An antibody Fv against an archaeal L7Ae family protein

The target was a member of the ribosomal L7Ae/L30e/S12e/Gadd45 family from Nitrososphaerota, possibly a single domain of the full protein.

Its sequence was: MSKLLAKTLKDAVREKRLVTGARQVMNTAGDSSLVVLSDPNNVALSHKTSESAEKAKVPVMRYGGTSVALGKLCGLQFRVSALAIMGVDDSMVQSIIKENE

The starting heavy and light variable domains were: VH: EVQLVQSGAEVKKPGESLKISCKGSGYSFTDSIIGWVRQMPGKGLEWMGFIYLAYDITNYAPSFQGQVTISADKSISTAYLQWSSLKASDTAMYYCARKDFEDFVDNFGSWGQGTLVTVSS VL: DIQMTQSPSSLSASVGDRVTITCRASQSIDNDLAWYQQKPGKAPKLLIYAASSLQSGVPSRFSGSGSGTDFTLTISSLQPEDFATYYCQQSSSEVYTFGQGTKVEIK

Folding the sequences together gives this model.
């Protein structure tokens, strides 16, 4: 049931509006519309990334799958533990969050 | 069959800029993930980062974030590693490598021959 | 970052010996582990991926085992051309790390 998220992620990749990687996400959180986290292999790093986004007042959503699954959802050929999406309006962000619940 | 050919050795002074290249053949370059690895003299291998050519998505190891730029020119099947201001501590061998795309197995089966960069006063 | 610790740092062995090299991860990496061989002046060569899968073209005397945190590369019968340094590499995180290397010398 991740149709809105999947489309949003694939569009963001194609349009170069996606940043991947926990540390890169932390560095760009203030410029993003939504931060998405997979289930963590590194709990401490995942927590730091979430905190950084919250301080920047950017919504954070946990994708309920592995980093490999999140990478596949983006249409990428590498795993993604954290990502930031730019250029998504607030109503779409809320719809994505609600869909993932 | 898959080949990665790197640019030649470089001798530079501190503060100079440098851009070294890794040219690919025998595969679809635009679907490739190209990684860069540093090996300082007498030392082991260090992961620097990668670029996913299809969408110019980069990822850097923490110690290299902001220290180098990884880029590509898809029209000539070439990836780049670039410094805006070299330091003597950048003296090393630099390898590029192509990730296999099979089943998200993150292994590097094809490697360039290496580019020796020497930075000295 | 996930730290990878290899043991031993170096070893000497005779042709025909069985050689084992170990690699320990600082946290579980499941089977996201590769082994590389590097000869002096040459690029690394992939031997084993996914902890135990043999790369195409690599002699069957090489094998890998382990999962989680403890991994082993085994050379069942050491040959003269196996003189090299061996590295493990984890790919469980988006920031890959190598072990420090194990130098194998032929007596």
């Amino acid at each position: 049931m991740s149709k809105l998220l999947a489309k949003t992620l694939k569009d963001a990749v194609r349009e170069k509006r996606l940043v991947t990687g926990a540390r890169q996400v932390m560095n760009t959180a203030g410029d993003s519309s939504l931060v998405v986290l997979s289930d963590p292999n590194n709990v401490a790093l995942s927590h730091k990334t979430s905190e950084s986004a919250e301080k920047a007042k950017v919504p954070v959503m946990r994708y309920g799958g592995t980093s490999v699954a999140l990478g596949k959802l983006c249409g990428l050929q590498f795993r993604v533990s954290a990502l930031a999406i730019m250029g998504v309006d607030d109503s779409m962000v809320q719809s994505i969050i609600k869909e993932n619940e | 069959e898959v080949q990665l050919v790197q640019s030649g050795a470089e001798v530079k002074k501190p503060g100079e800029s440098l851009k070294i290249s890794c040219k690919g053949s025998g595969y679809s370059f635009t679907d490739s993930i190209i990684g860069w690895v540093r090996q300082m003299p007498g030392k082991g291998l260090e992961w620097m980062g990668f670029i996913y050519l299809a969408y110019d998505i980069t990822n850097y190891a923490p110690s290299f974030q902001g220290q180098v730029t990884i880029s590509a020119d898809k029209s000539i099947s070439t990836a780049y590693l670039q410094w805006s201001s070299l330091k003597a501590s950048d003296t090393a061998m630099y390898y590029c490598a192509r990730k296999d795309f099979e089943d998200f197995v993150d292994n590097f089966g094809s490697w360039g021959q290496g580019t020796l960069v020497t930075v000295s006063s | 970052d996930i730290q990878m610790t290899q043991s031993p740092s170096s070893l000497s062995a005779s042709v025909g010996d069985r050689v084992t090299i170990t690699c320990r991860a600082s946290q579980s990496i499941d089977n996201d582990l590769a082994w590389y061989q590097q000869k002096p002046g040459k690029a690394p060569k992939l031997l084993i991926y996914a902890a135990s899968s043999l790369q195409s073209g690599v002699p069957s005397r090489f094998s890998g085992s382990g999962s989680g945190t403890d991994f082993t590369l085994t050379i069942s019968s050491l040959q003269p051309e196996d003189f090299a340094t061996y590295y493990c590499q984890q790919s469980s995180s988006e920031v890959y790390t190598f072990g420090q290397g194990t130098k194998v010398e032929i007596k």

The site took in a target loop from Leu76 to Ser81, helical residues including Arg23, Gln24 and Val68, and nearby Lys16, Thr20 and Asn41. Numbering runs sequentially along each chain. Antibody residues are marked heavy or light, and the rest belong to the target.

No experiment stands behind what follows; every structure and binding outcome is a prediction. Each design was made from the template, meaning the best design up to that point.

The first design put valine in place of heavy Ile33, in CDR-H1, which lay against Gln77 and Phe78. This variant was predicted to engage the target more strongly than the starting antibody, and became the template. Valine kept both neighbors, so a smaller branched side chain apparently sufficed, though the contacts did not explain the gain.

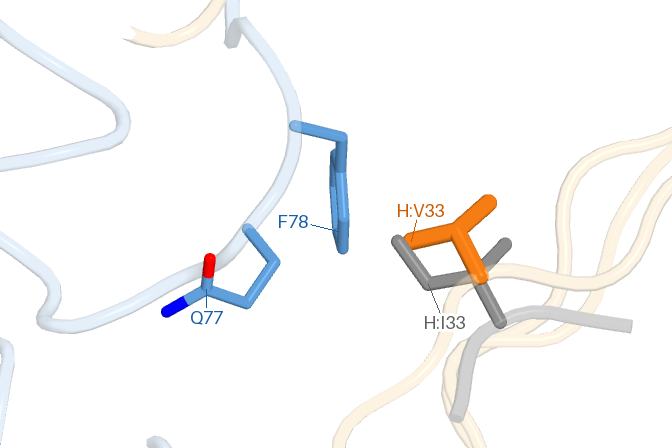
Valine in place of heavy Ile33 beside Gln77 and Phe78, with the old side chain gray, the new one orange and target residues blue. In every panel, a dashed line is a polar contact in that particular model; the discussion ignores those that don't recur across predictions.

The second design had phenylalanine in place of heavy Tyr55 and valine in place of heavy Ile57, both in CDR-H2. The tyrosine had rested on Val13 and Arg14, the isoleucine on Phe78. Their predicted effect was to reduce binding sharply, and the template stayed. No reliable pose emerged. Shortening the isoleucine may have loosened the fit around Phe78, but neither substitution was tested alone.

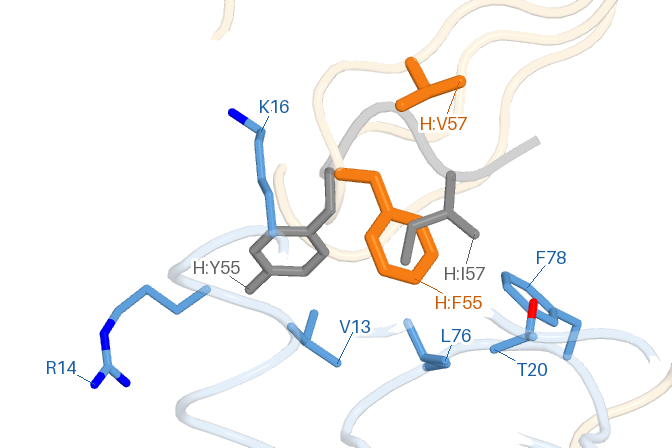
Phenylalanine at heavy 55 and valine at heavy 57, with Val13, Arg14, Leu76 and Phe78.

Next came glutamate in place of light Ser93, a CDR-L3 residue that only grazed Arg79. It was predicted to be unfavorable for binding and was dropped. The model could not place the complex with confidence, leaving it unclear why an acid fared poorly so near an arginine.

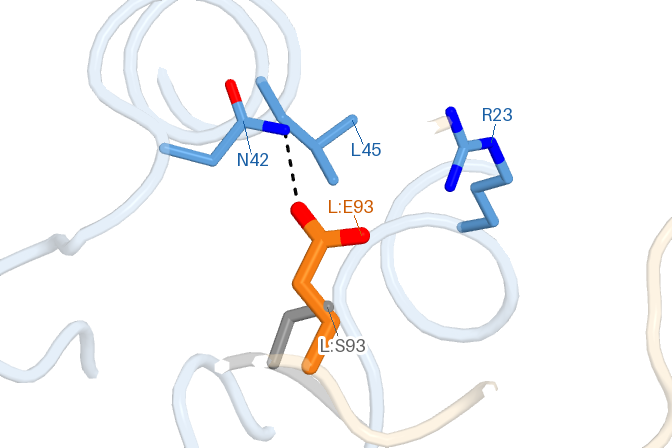
Glutamate at light 93, with Arg23, Asn42 and Leu45.

The fourth design used asparagine in place of heavy Asp31, which brushed Gln77, and alanine in place of heavy Tyr55, which lay on Val13 and Arg14. The result was a predicted gain in affinity, and both were kept. The asparagine settled against Gln77, while the alanine only skimmed Val13 and Lys16. Hydrogen bonds appeared from heavy Asn59 to Thr20, heavy Tyr60 to Gln24 and light Glu94 to Gly21. The ring at heavy 55 was evidently dispensable, and removing it may have let the antibody reseat.

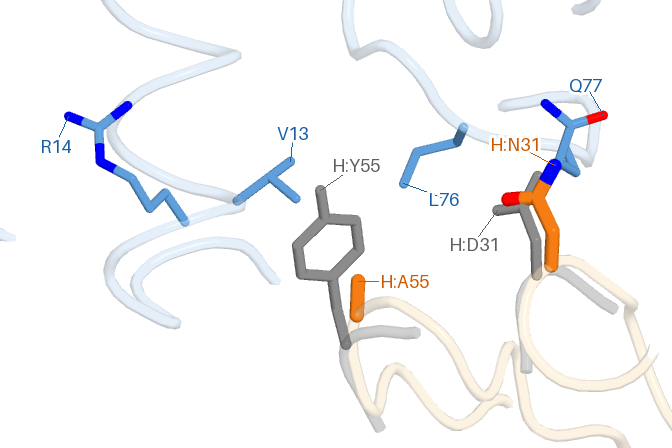
Asparagine at heavy 31 and alanine at heavy 55, with Val13, Arg14, Leu76 and Gln77.

The fifth design tried lysine in place of heavy Tyr52, whose ring in CDR-H2 spanned Leu76, Gln77 and Phe78. In predicted binding, the advantage went to the template by a wide margin. No dependable pose was found. A flexible, charged chain probably could not replace a flat ring on this largely nonpolar patch.

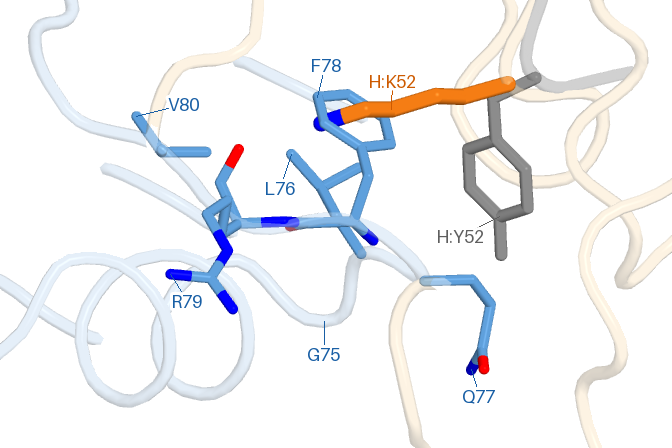
Lysine at heavy 52, overlaid on the earlier pose beside target residues Gly75 to Val80.

The sixth design combined serine in place of heavy Phe101, asparagine in place of heavy Asp106 and tyrosine in place of light Asp32. The phenylalanine had leaned on Gln77, and both aspartates had formed salt bridges with Arg79. My read of the prediction was a probable gain in affinity, and this became the template.

The salt bridges were gone, and the new residues made glancing contact at most. Heavy Val33 lost Gln77, and the recent bonds to Thr20 and Gln24 lapsed. However, heavy Phe104 now reached Arg79, and the backbones of light Ser92 and heavy Asn31 bonded to Arg79 and Gln77, respectively. Exposed salt bridges often contribute little because water competes for the charges, which may explain why these could be traded away.

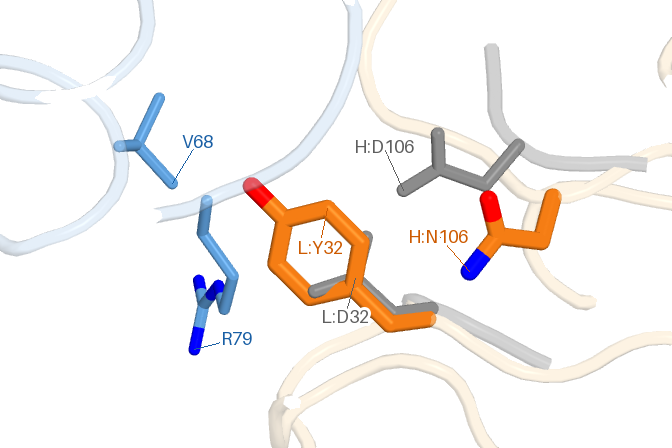
Tyrosine at light 32 and asparagine at heavy 106 near Val68 and Arg79, with the old binder overlaid on the new pose.

The seventh design changed CDR-H3, with valine in place of heavy Glu102, glycine in place of heavy Phe104 and tyrosine in place of heavy Phe108. The glutamate had lain against Gln77, and heavy Phe104 had covered Val68, Gly71, Lys72 and Gln77 through Arg79. Heavy Phe108 had no lasting contact.

This variant was predicted to engage the target far less strongly and was set aside. Glycine scarcely reached Val68 and Arg79, valine only brushed Gln77, and tyrosine stayed clear. Losing the ring that bridged the target's helix and loop was the likeliest cause, although it was not isolated.

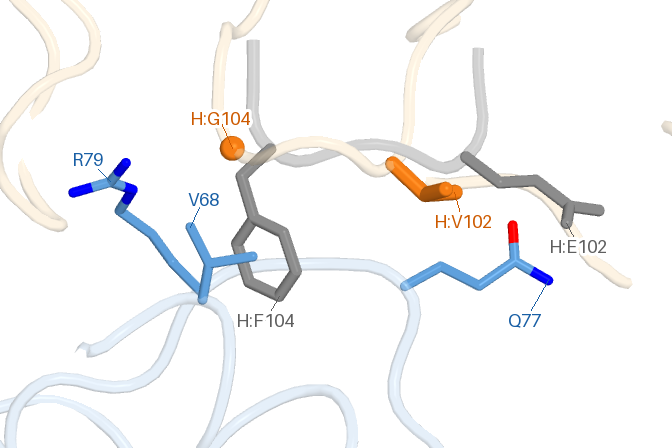
Glycine at heavy 104 and valine at heavy 102 near Val68, Gln77 and Arg79, with the old binder overlaid on the new pose.

The eighth design put isoleucine in place of heavy Glu102, which rested on Gln77, and phenylalanine in place of heavy Asp103, at that residue's fringe. Together they greatly reduced predicted binding, and neither was kept. There was no trustworthy pose, but two greasy side chains may have been a poor match for the polar glutamine.

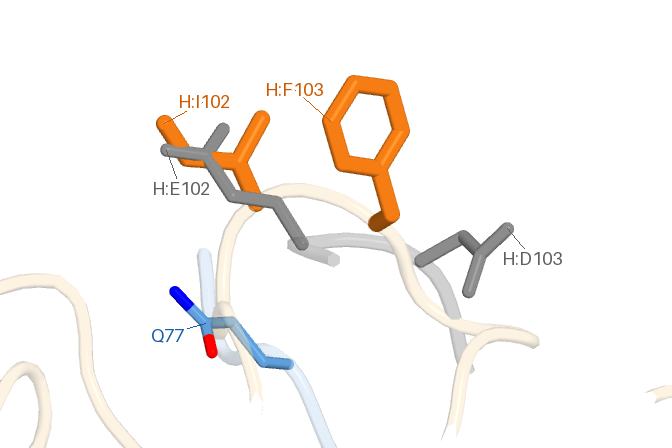
Isoleucine at heavy 102 and phenylalanine at heavy 103, overlaid on the earlier pose near Gln77.

The ninth design had tyrosine in place of heavy Phe50, glutamate in place of heavy Asn59 and leucine in place of light Glu94. The phenylalanine had met Phe78, the asparagine had skirted Gly21 and Gln24, and the glutamate had hydrogen-bonded to Ser81 and its backbone. The set was predicted to be highly unfavorable and was discarded. The pose was uncertain. Leucine's side chain cannot form hydrogen bonds, which offered one explanation, but either heavy substitution could have contributed.

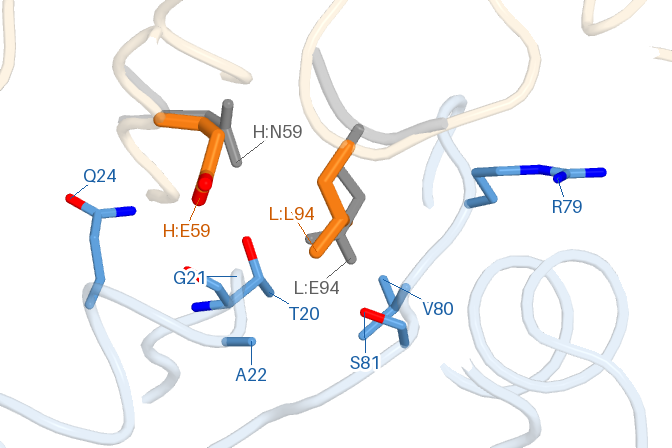
Leucine at light 94 and glutamate at heavy 59, overlaid on the earlier pose near Thr20, Gln24 and Ser81.

The tenth design paired histidine in place of heavy Val105, which had no steady partner on the target, with glycine in place of light Ser92, whose backbone bonded to Arg79. It gave a large gain in predicted affinity and became the template. The histidine stayed off the target, and glycine preserved the backbone bond. The backbone of light Ser91 now also bonded to Arg79, and heavy Asn59 to Thr20. Glycine's flexibility may have helped CDR-L3 close around the arginine, though the histidine could have helped by shaping CDR-H3.

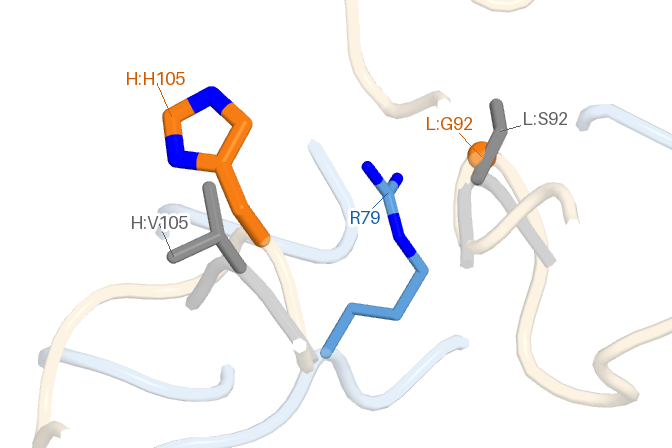
Glycine at light 92 and histidine at heavy 105, with Arg79.

The eleventh design returned to lysine in place of heavy Tyr52, the ring over Leu76 to Phe78, and added glutamate in place of heavy Asp100, which made no regular contact. The predicted advantage lay heavily with the template, which stayed. No convincing pose formed, as with the lysine alone.

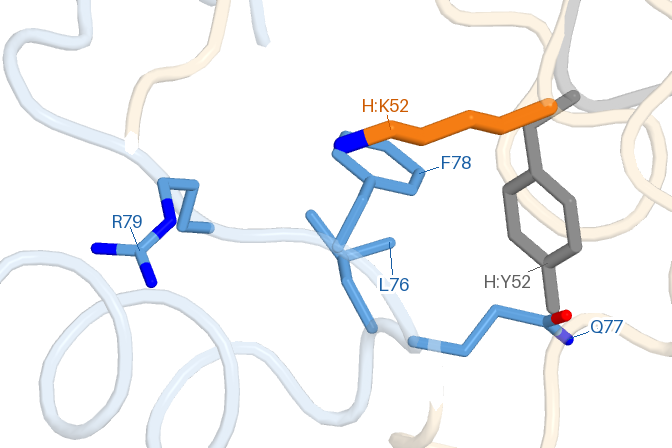
Lysine at heavy 52, overlaid on the earlier pose beside Leu76 to Arg79.

The twelfth design repeated those two substitutions and added valine in place of heavy Ile34, another residue without steady target contact. I read the prediction as a probable large loss, and the template stood. The pose remained unresolved, suggesting that changes away from the contact surface could not make up for the missing ring.

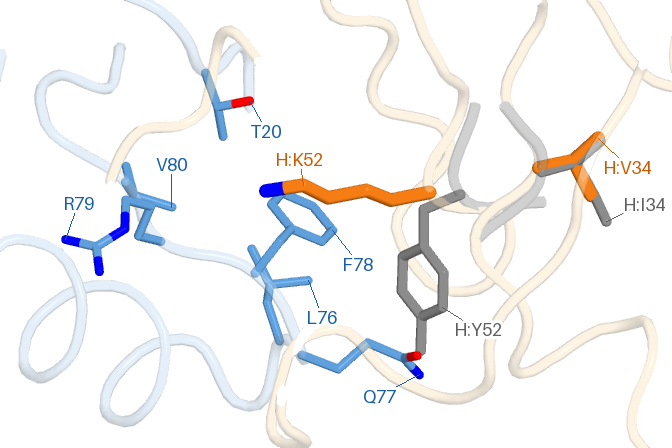
Lysine at heavy 52 and valine at heavy 34, overlaid on the earlier pose near Thr20 and Leu76 to Val80.

The thirteenth design placed lysine at both heavy Tyr52 and heavy Glu102, which shared Gln77 as a neighbor. It was predicted to engage the target much less strongly and was not kept. With no credible pose, and lysine at heavy 52 already costly alone, it said little about heavy 102.

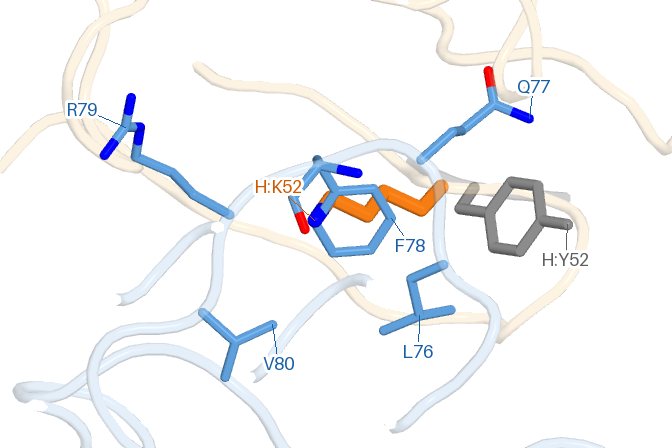
Lysine at heavy 52, overlaid on the earlier pose beside Leu76 to Val80.

The fourteenth design had serine in place of heavy Asp56, lysine in place of heavy Glu102 and serine in place of light Asp30. Heavy Asp56 had formed a salt bridge with Lys16, the glutamate had touched Gln77, and light Asp30 had no stable contact. Predicted binding fell steeply, so the template remained. No firm pose was obtained. Removing three acids and adding a base plausibly suited this lysine- and arginine-bearing site poorly.

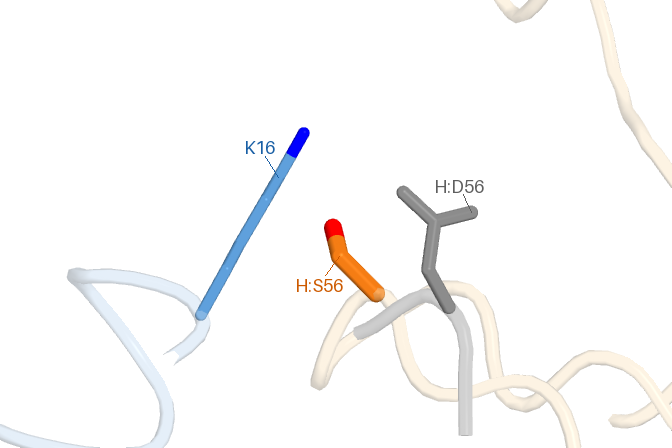
Serine at heavy 56, with Lys16.

The fifteenth design used glutamate in place of heavy Asp100, which stood off the target, and asparagine in place of heavy Asp103, which grazed Gln77. The pair was predicted to be about neutral for binding, and the template was retained. Contacts were unchanged, so these peripheral positions seemed to tolerate conservative polar substitutions.

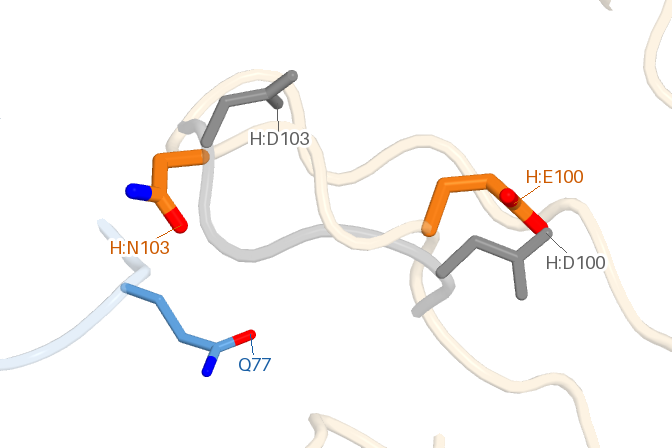
Glutamate at heavy 100 and asparagine at heavy 103, with Gln77.

The sixteenth design tested lysine in place of heavy Tyr52 by itself on the current template, where the ring still covered Leu76 to Phe78. It brought a large loss of predicted affinity and was dropped. Once more no pose was secure, so the gains elsewhere had apparently not made the tyrosine expendable.

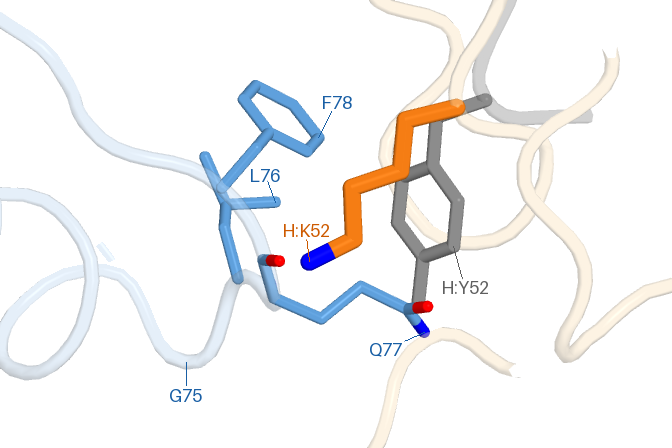
Lysine at heavy 52, overlaid on the earlier pose beside Gly75 to Phe78.

The seventeenth design put aspartate in place of both light Gly92, backbone-bonded to Arg79, and light Ser93, which brushed Asn41 and Arg79. The template had the advantage in predicted binding and was kept. Light Asp92 gained a salt bridge with Arg79 and hydrogen bonds to Asn41 but lost the backbone bond to the arginine, while light Asp93 hardly met the target. Those additions perhaps failed to repay the loss of glycine's flexibility, and an acid at light 93 had already been unfavorable alone.

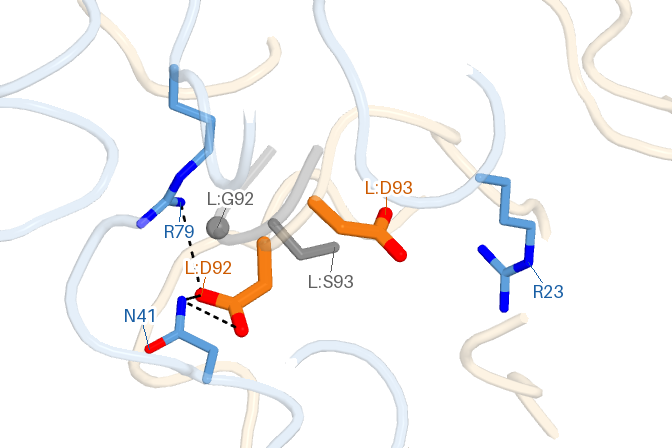
Aspartates at light 92 and 93, with Arg23, Asn41 and Arg79.

The best design overall was the tenth, predicted to bind far better than the start, with a confidently modelled interface. It carried heavy Asn31, Val33, Ala55, Ser101, His105 and Asn106, with light Tyr32 and Gly92.

Its sequences were: VH: EVQLVQSGAEVKKPGESLKISCKGSGYSFTNSVIGWVRQMPGKGLEWMGFIYLAADITNYAPSFQGQVTISADKSISTAYLQWSSLKASDTAMYYCARKDSEDFHNNFGSWGQGTLVTVSS VL: DIQMTQSPSSLSASVGDRVTITCRASQSIDNYLAWYQQKPGKAPKLLIYAASSLQSGVPSRFSGSGSGTDFTLTISSLQPEDFATYYCQQSGSEVYTFGQGTKVEIK

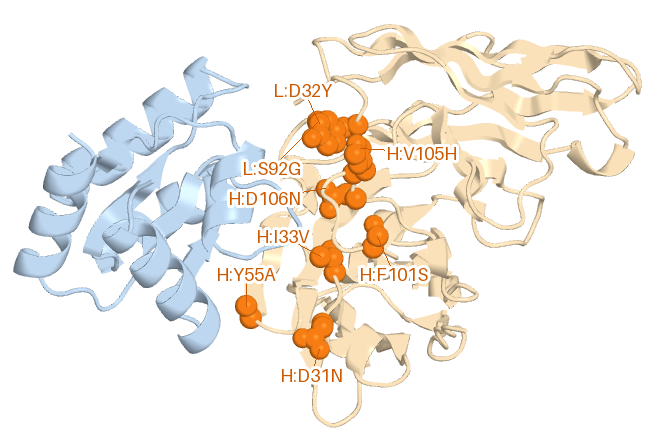
The whole final complex, with the target pale blue, the binder pale orange and side chains that differ from the start as orange spheres.

What, then, did this target want? The predictions favored aromatic and branched nonpolar side chains around Leu76 to Phe78, supplied by heavy Val33, Phe50, Tyr52 and Ile57, with heavy Phe104 bridging to the Val68 helix. The evidence was most direct for heavy Tyr52. Polar partners completed the fit, with heavy Asn31, Lys99 and Glu102 at Gln77, heavy Thr58 and Asn59 at Gln24 and Thr20, and light Glu94 at Ser81. Acids at heavy 56 and light 1 met Lys16 and Arg23, whereas at Arg79 the favored designs used backbone bonds from light Ser91 and Gly92 instead of salt bridges. A small residue sufficed at heavy 55.

The predictions argued against lysine at heavy 52 and acids at light 93. Less certainly, since these came in combinations, they also argued against shrinking heavy Ile57 or Phe104, or replacing heavy Asp56, heavy Glu102 or light Glu94.